# A nanobody against a cupin, mutation by mutation

The target is a cupin from the Bacteroidota/Chlorobiota group: MKNNLFERPQDLNDKFEHFLTLFPDNIESENYNDSDENKSGIQIERIISAGHITPEGRWLEQEKNEWVILIKGNADILFFDESKFLLNAGDHLFIPAGVKHRVTKTSSDPECIWLAVHFKS

The starting design is a 112-residue nanobody (VHH): EVQLVESGGGLVQAGGSLRLSCVASGITVFYAEMAWYRQPPGNERDWVATIIGLATSKADSVKGRFTVSRDNAKNTLYLQMNSLEPEDTATYYCWDENRKIWGQGTLVTVSS

In silico complex, binder last:
């Protein structure tokens, strides 16, 4: 089925972050149950954000590796080691599993559109 | 109109485990930043954990013991609570940051 990353839900607030699962981690297998080997280990999301930031004093981390590309807009990402990346459309990052980071800026005009690929090591 | 309904609370002995659920209804898509808060008896609500997409952040007091997760296909947020202590006794609430909506809460009582 064909979809478009730029299609936007109409009911989003002024400052927001919206996730749409494009490729779920729960693809069935004949042995699917409660183990990691029953999942693909890959998840793909489209993210739309406009003005949303990770609050100061909070740090995000995740179980899977993340490759993320900013398709539209501009944004800043701060890592716990104080590395800061200023992103424009077309820029992409690899965020290893367990690495603490914060989104410190997302543009509202234009809003940010991201594509994120999450995968196990 | 979005409504959040928590469940899974109850009485548990110290050292035990519980899994809380928060089901969103009245929407077709479960969005962005979700969180768990807790309100101990006679106290203010305290932040417990946040999930944004697959990324999480947790209060120091629950690090290593609680895990927040979600199942977007079921519009459900989870809080897995392990190694529970009496200090974890509280009413637990889920929070939708995008819509600024609280759930009604589910009571967790941890006995000695």
């Amino acid at each position: 089925m064909k979809n478009n990353l730029f299609e936007r839900p109409q009911d989003l607030n002024d400052k927001f972050e919206h996730f749409l699962t494009l490729f779920p981690d729960n693809i069935e297998s004949e042995n699917y149950n409660d183990s990691d080997e029953n999942k693909s280990g890959i998840q793909i999301e489209r993210i739309i954000s406009a003005g949303h930031i990770t609050p100061e004093g909070r740090w995000l981390e995740q179980e899977k590796n993340e490759w993320v590309i900013l398709i539209k807009g501009n944004a800043d990402i701060l890592f716990f080691d104080e590395s800061k990346f200023l992103l424009n459309a077309g820029d992409h990052l690899f965020i290893p599993a367990g690495v603490k980071h914060r989104v410190t800026k997302t543009s509202s005009d234009p809003e940010c559109i991201w594509l994120a690929v999450h995968f196990k090591s | 109109e979005v409504q959040l309904v928590e469940s899974g609370g109850g009485l548990v002995q110290a050292g035990g485990s519980l899994r809380l659920s928060c089901v969103a209804s009245g929407i077709t898509v479960f969005y962005a930043e979700m969180a768990w808060y807790r309100q101990p008896p006679g106290n203010e609500r305290d932040w417990v954990a946040t999930i944004i997409g697959l990324a999480t952040s947790k209060a120091d007091s629950v690090k290593g013991r609680f895990t927040v997760s979600r199942d977007n296909a079921k519009n459900t947020l989870y809080l897995q609570m392990n190694s529970l202590e009496p200090e974890d006794t509280a009413t637990y609430y889920c929070w939708d940051e995008n819509r600024k909506i609280w759930g009604q809460g589910t009571l967790v009582t941890v006995s000695s």

Numbering runs sequentially along each chain and follows no antibody scheme. Every structure and effect on binding described here comes from computation rather than experiment.

In CDR1, Y31 and A32 rest on the target's H18 and F19, and E33 hydrogen-bonds to target H52. In CDR2, I52 lies against the target's F19 and L60, L54 against its Q43 and H118, and A55 against its L60 and Q62. Binder T56 and S57 hydrogen-bond to the target backbone at E61 and W59, as does N98 of CDR3 at N13 and E17. Framework W47 leans on target R58, while framework K63 sits near the like charge of target K100.

## I52R/G53F/A55S

Were the binder to take on I52R/G53F/A55S, the predicted result would be a loss of binding. No reliable pose emerges, so the new contacts are unknown. Burying arginine against the target's hydrophobic F19 and L60 could be costly, as could fitting a ring where glycine grazes target F19 and E45.

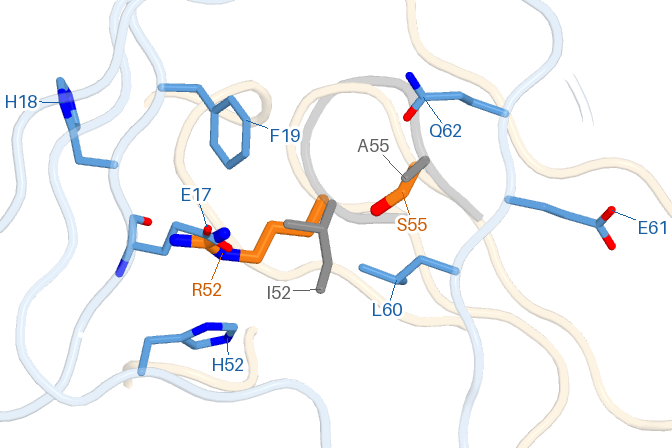
I52R and A55S overlaid on the earlier pose near target F19, L60 and Q62, with old side chains gray, new ones orange and target residues blue. Throughout, dashed lines are the polar contacts of just the one model drawn; a bond that most other predictions lack is treated as absent in the text.

## Y31N/I52L/S57D

The Y31N/I52L/S57D variant is expected to associate less readily than the starting design. Its placement is uncertain. It gives up the ring that lay on target H18 and introduces a charge where serine touched target L60; either might contribute.

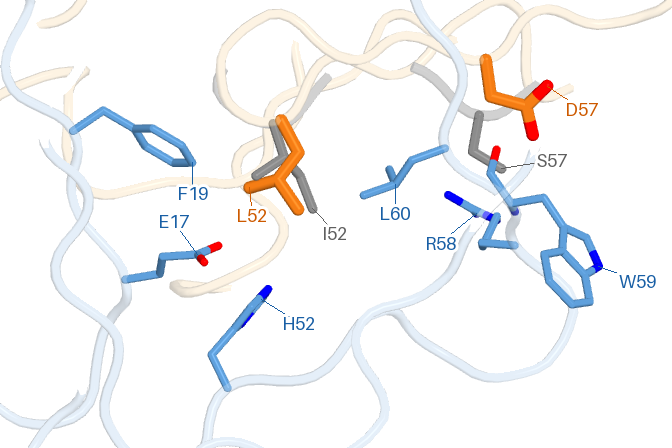
I52L and S57D beside target F19, W59 and L60.

## F30R/Y31L

For F30R/Y31L, predicted affinity is sharply up, making this the best design so far. Binder F30 only brushed target F19, whereas arginine hydrogen-bonds to target T21. L31 merely skims target E17, H18 and F19. A polar residue may suit position 30 better, but the pose also shifts, and neither mutation can be credited alone.

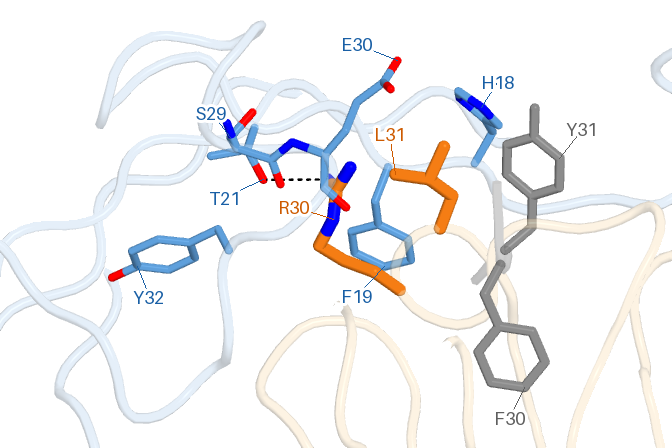
F30R/Y31L near target H18, F19 and T21, with the old binder overlaid on the new pose.

## L31R/I52V/S57A

Against the target, L31R/I52V/S57A is predicted to outperform the best design so far, and it is carried forward. Where leucine made glancing contact, R31 lies along target H18 and F19, forms a backbone hydrogen bond with F19 and a salt bridge with target E28. Arginine suits such a site, offering a long stem for packing and a charged tip.

Binder V52 contacts target F19 and L60, where isoleucine had been touching E17 and F19. A57 loses serine's hydrogen bond to target W59 but stays on L60, and framework A73 picks up target N31. The arginine is a plausible, though unisolated, source of the gain.

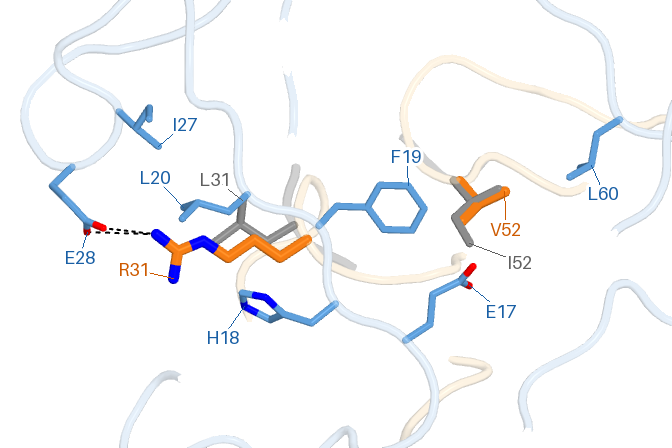
L31R and I52V among target H18, F19, E28 and L60.

## R31Y/G53F/A55M

With R31Y/G53F/A55M, binding is expected to fall far below that of the best design so far. Tyrosine keeps contact with target F19 but loses H18, the backbone bond and the E28 salt bridge. Binder F53 presses on target F19 and E45, and M55 keeps alanine's partners. The pose moves, perhaps to accommodate the added bulk.

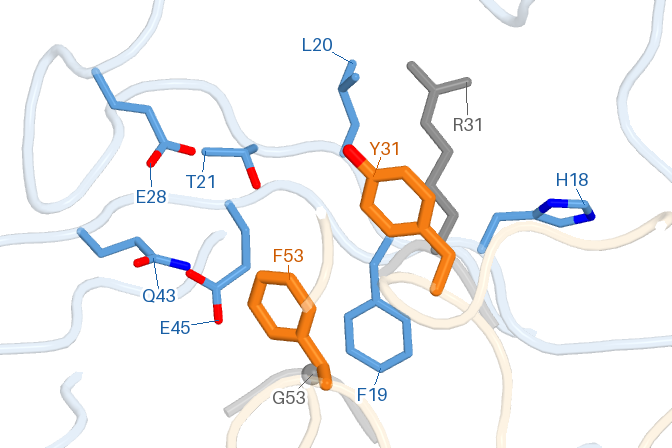
R31Y and G53F near target H18, F19, E28 and E45.

## E33L/V52F/L54I

Relative to the best design so far, E33L/V52F/L54I weakens the modelled association. L33 removes a like-charge pairing with target E17, but replaces the hydrogen bond to target H52 with simple packing. Binder F52 spreads onto target E17 and H52, and I54 trades target Q43 for Q62 and K64. The extra contact brings no net benefit, possibly because of crowding or the missing bond.

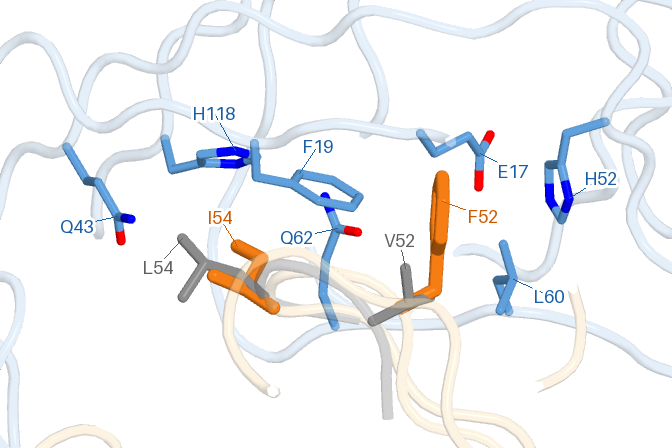
L54I and V52F with target F19, H52, L60, Q62 and H118.

## A57V/R99N

Adopting A57V/R99N would bring a large predicted loss of binding, with no dependable pose. Binder R99 had no stable partner, while A57 sat directly on target L60. Branched valine may not fit there, though losing a positive charge could also matter.

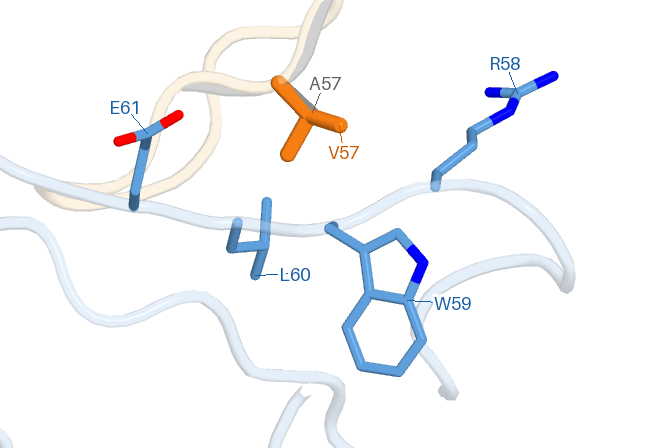
A57V overlaid on the earlier pose beside target R58, W59 and L60.

## R30H/R31F/T50I

The R30H/R31F/T50I variant is predicted to associate far less readily than the best design so far. Binder H30 loses the bond to target T21, and F31 retains only target H18, without the salt bridge or backbone bond. I50 packs against target R58 and L60, more fully than threonine did, but this apparently cannot offset the CDR1 losses.

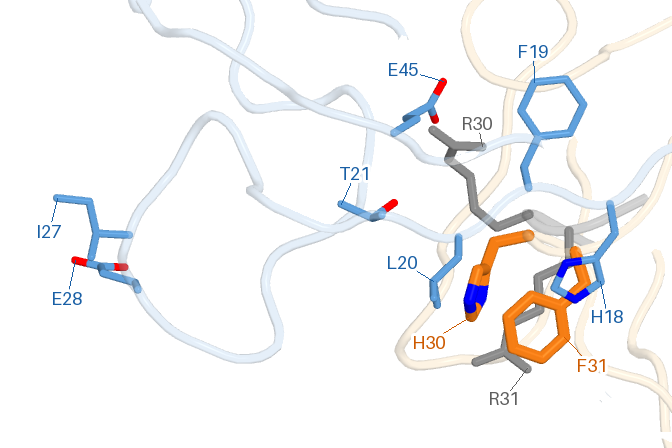
R31F and R30H near target H18, F19, T21 and E28.

## T50G/G53A

Predicted affinity is sharply down for T50G/G53A. G50 gives up a light touch on target R58, and A53 settles against target F19. Meanwhile binder R30 loses target T21, and R31 loses target H18 and its backbone bond to F19. Even a methyl at 53 may displace CDR1, or glycine at 50 may loosen the strand leading into CDR2.

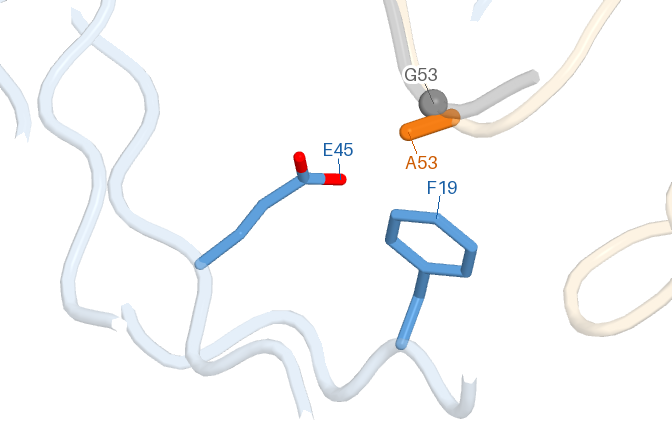
G53A beside target F19 and E45.

## R30S/L54M

R30S/L54M is expected to perform on par with the best design so far, which stays in place. Serine drops the bond to target T21, while methionine keeps target Q43 and H118 and adds K64, in a shifted pose. Unless the effects cancel, that bond seems dispensable and methionine a fair substitute for leucine.

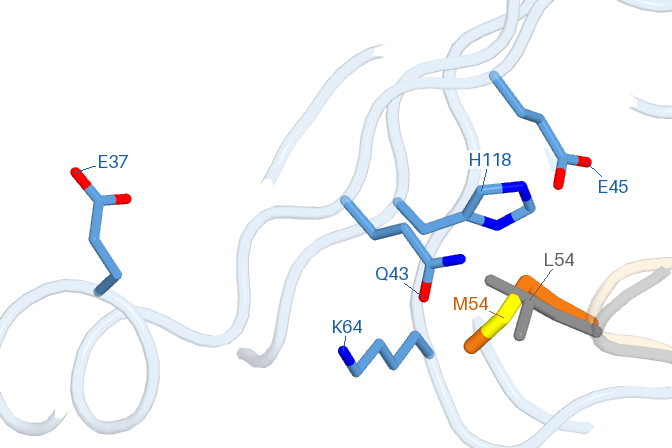
L54M near target Q43, K64 and H118.

## G53D/L54S/N98L

With G53D/L54S/N98L, binding is expected to decrease steeply. The complex cannot be modelled with confidence. Aspartate would put a negative charge near target E45, and serine would remove most of the side chain covering target Q43 and H118. Binder N98 only grazed target E17, so the effect of leucine there is unclear.

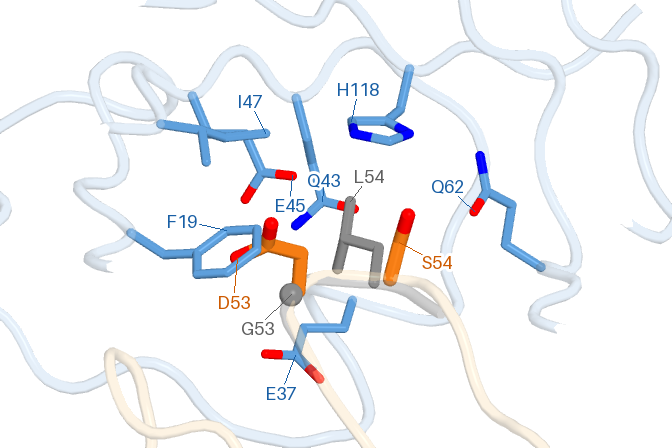
L54S and G53D overlaid on the earlier pose near target F19, Q43, E45 and H118.

## R31Y/L54D

R31Y/L54D greatly weakens the computed association relative to the best design so far. This time tyrosine keeps the backbone bond to target F19 and also touches L20 and T21, but H18 and the E28 salt bridge are gone. Binder D54 makes only faint contacts, some with the target's acidic E61 and E63. Lost packing and a poorer charge match are both likely causes.

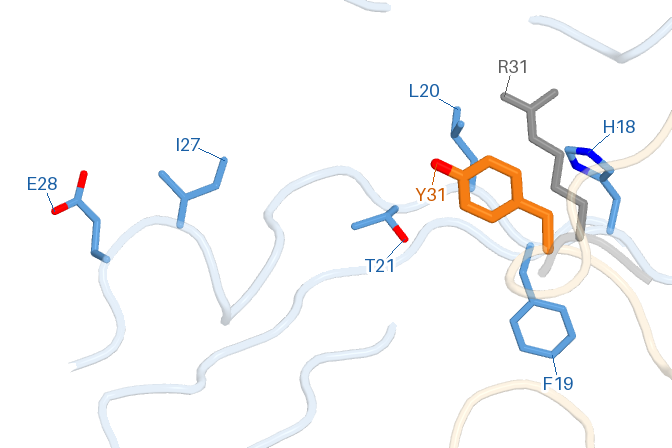
R31Y among target H18, F19, L20, T21 and E28.

## V52T/L54I

Were the binder to carry V52T/L54I, no real change in binding would be predicted, and the pair is not kept. Threonine, shaped much like valine, preserves contact with target F19 and L60 and adds a hydrogen bond to target E17. I54 holds target H118 and swaps Q43 for Q62. Its tolerance here suggests that the loss with E33L/V52F/L54I owes more to the other two mutations.

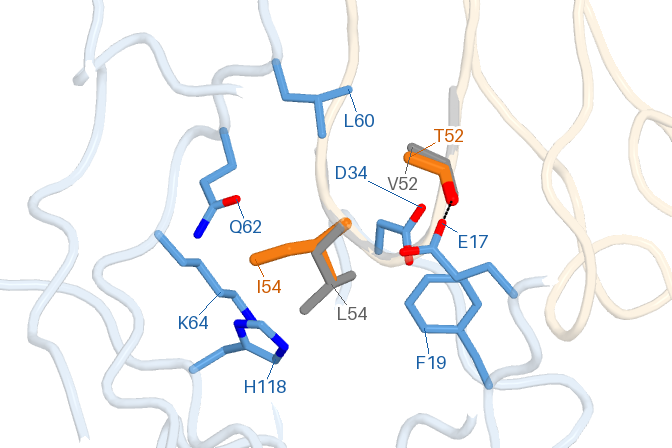
L54I and V52T near target E17, F19, L60, Q62 and H118.

## L54Y/N98H

The L54Y/N98H variant is modelled to associate about as readily as the best design so far, and does not replace it. Y54 keeps leucine's partners and adds target E45. Binder H98 meets target F16, and R99 gains F16 and a salt bridge to target D14. Binder R31 slips off target H18, however, which may offset these gains.

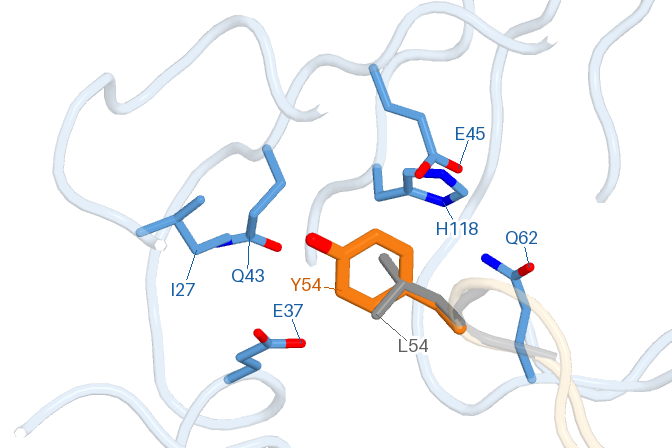
L54Y beside target Q43, E45 and H118.

## T28I/R99K

Predicted affinity is up for T28I/R99K, which becomes the best design so far. Neither old residue had a lasting contact. Now binder I28 brushes target E28, and K99 hydrogen-bonds to the backbone of target D11, in an acidic loop that should welcome lysine. Binder N98 packs against target F16 and bonds to N13 and E17, while R30 leaves target T21 for Q43 and a salt bridge with E45. The gain may come from this wider rearrangement as much as from either new side chain.

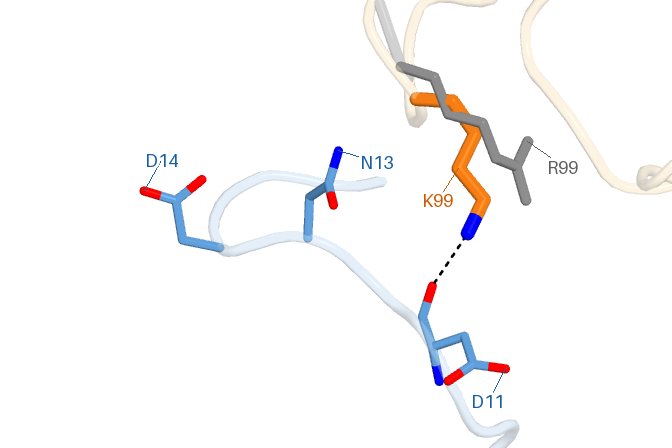
R99K near target D11, N13 and D14.

## A55S/A57I

A55S/A57I is predicted to perform far worse than the best design so far. No trustworthy pose is found. Both alanines rested on target L60; serine makes one contact more polar, and isoleucine makes the other much bulkier. As with A57V/R99N, the result suggests little room at binder position 57.

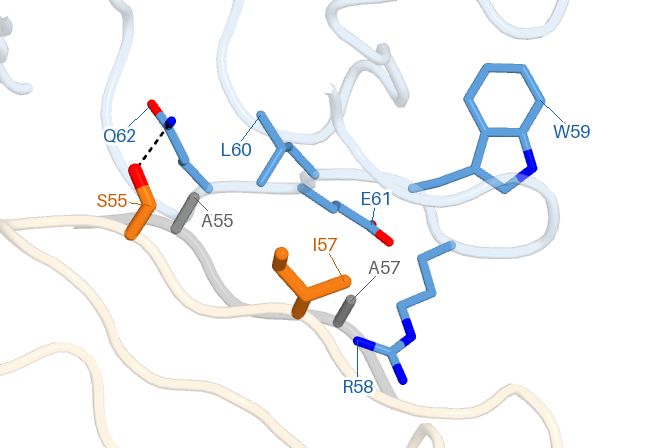
A55S and A57I overlaid on the earlier pose near target W59, L60 and Q62.

## R30N/A55H/N98Y

With R30N/A55H/N98Y, binding is expected to drop well below that of the best design so far. Binder N30 exchanges target Q43 and E45 for a hydrogen bond to Y32. H55 gains bonds to target E66 and H101, while Y98 keeps target F16 but loses asparagine's hydrogen bonds. Binder R31, V52 and K99 also lose target H18, L60 and D11, respectively. The new bonds seem to come at the expense of the established fit.

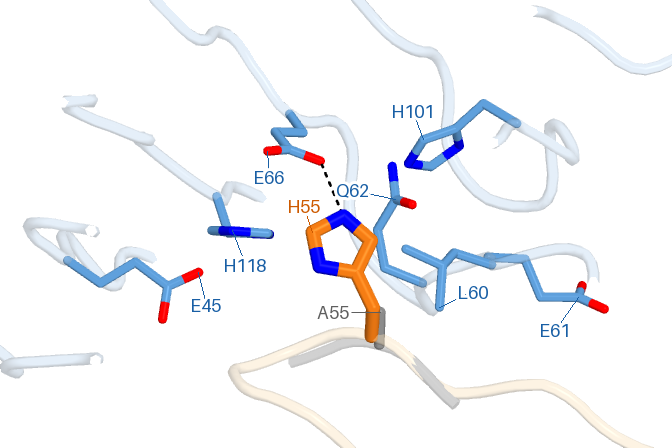
A55H among target L60, Q62, E66 and H101.

## What this target wants

The best design overall differs from the start by T28I/F30R/Y31R/I52V/S57A/R99K and is predicted to bind far better, in a confidently modelled complex: EVQLVESGGGLVQAGGSLRLSCVASGIIVRRAEMAWYRQPPGNERDWVATIVGLATAKADSVKGRFTVSRDNAKNTLYLQMNSLEPEDTATYYCWDENKKIWGQGTLVTVSS

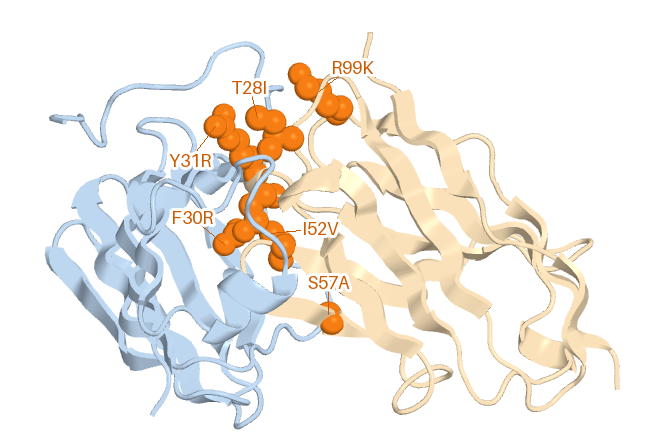
The final complex, with the target pale blue, the binder pale orange and the side chains that differ from the start as orange spheres.

The predictions favor positive residues facing the target's acidic groups, around a compact fit on its F19 and L60. Since every design changes several residues, preferences at single positions remain inferences.

In CDR1, arginine is favored at 31, where it packs along target H18 and F19 and pairs with E28; every design replacing it with an aromatic fares much worse. R30 reaches target Q43 and E45, though serine is tolerated in an earlier design. E33 is worth retaining for its bond to target H52.

In CDR2, the predictions favor valine or threonine at 52, glycine at 53, and alanine at 55 and 57 against target L60, with T50 left alone and T56 keeping its backbone bond to target E61. Position 54 accepts leucine, isoleucine, methionine or tyrosine against target H118. In CDR3, N98 and K99 are favored for their hydrogen bonds along the target's D11 to E17 stretch.

The changes to avoid are any side chain at binder position 53, added bulk at 55 or 57, and a short polar or acidic residue at 54. Extra contacts alone are a poor guide, as several designs gain them and still lose predicted affinity.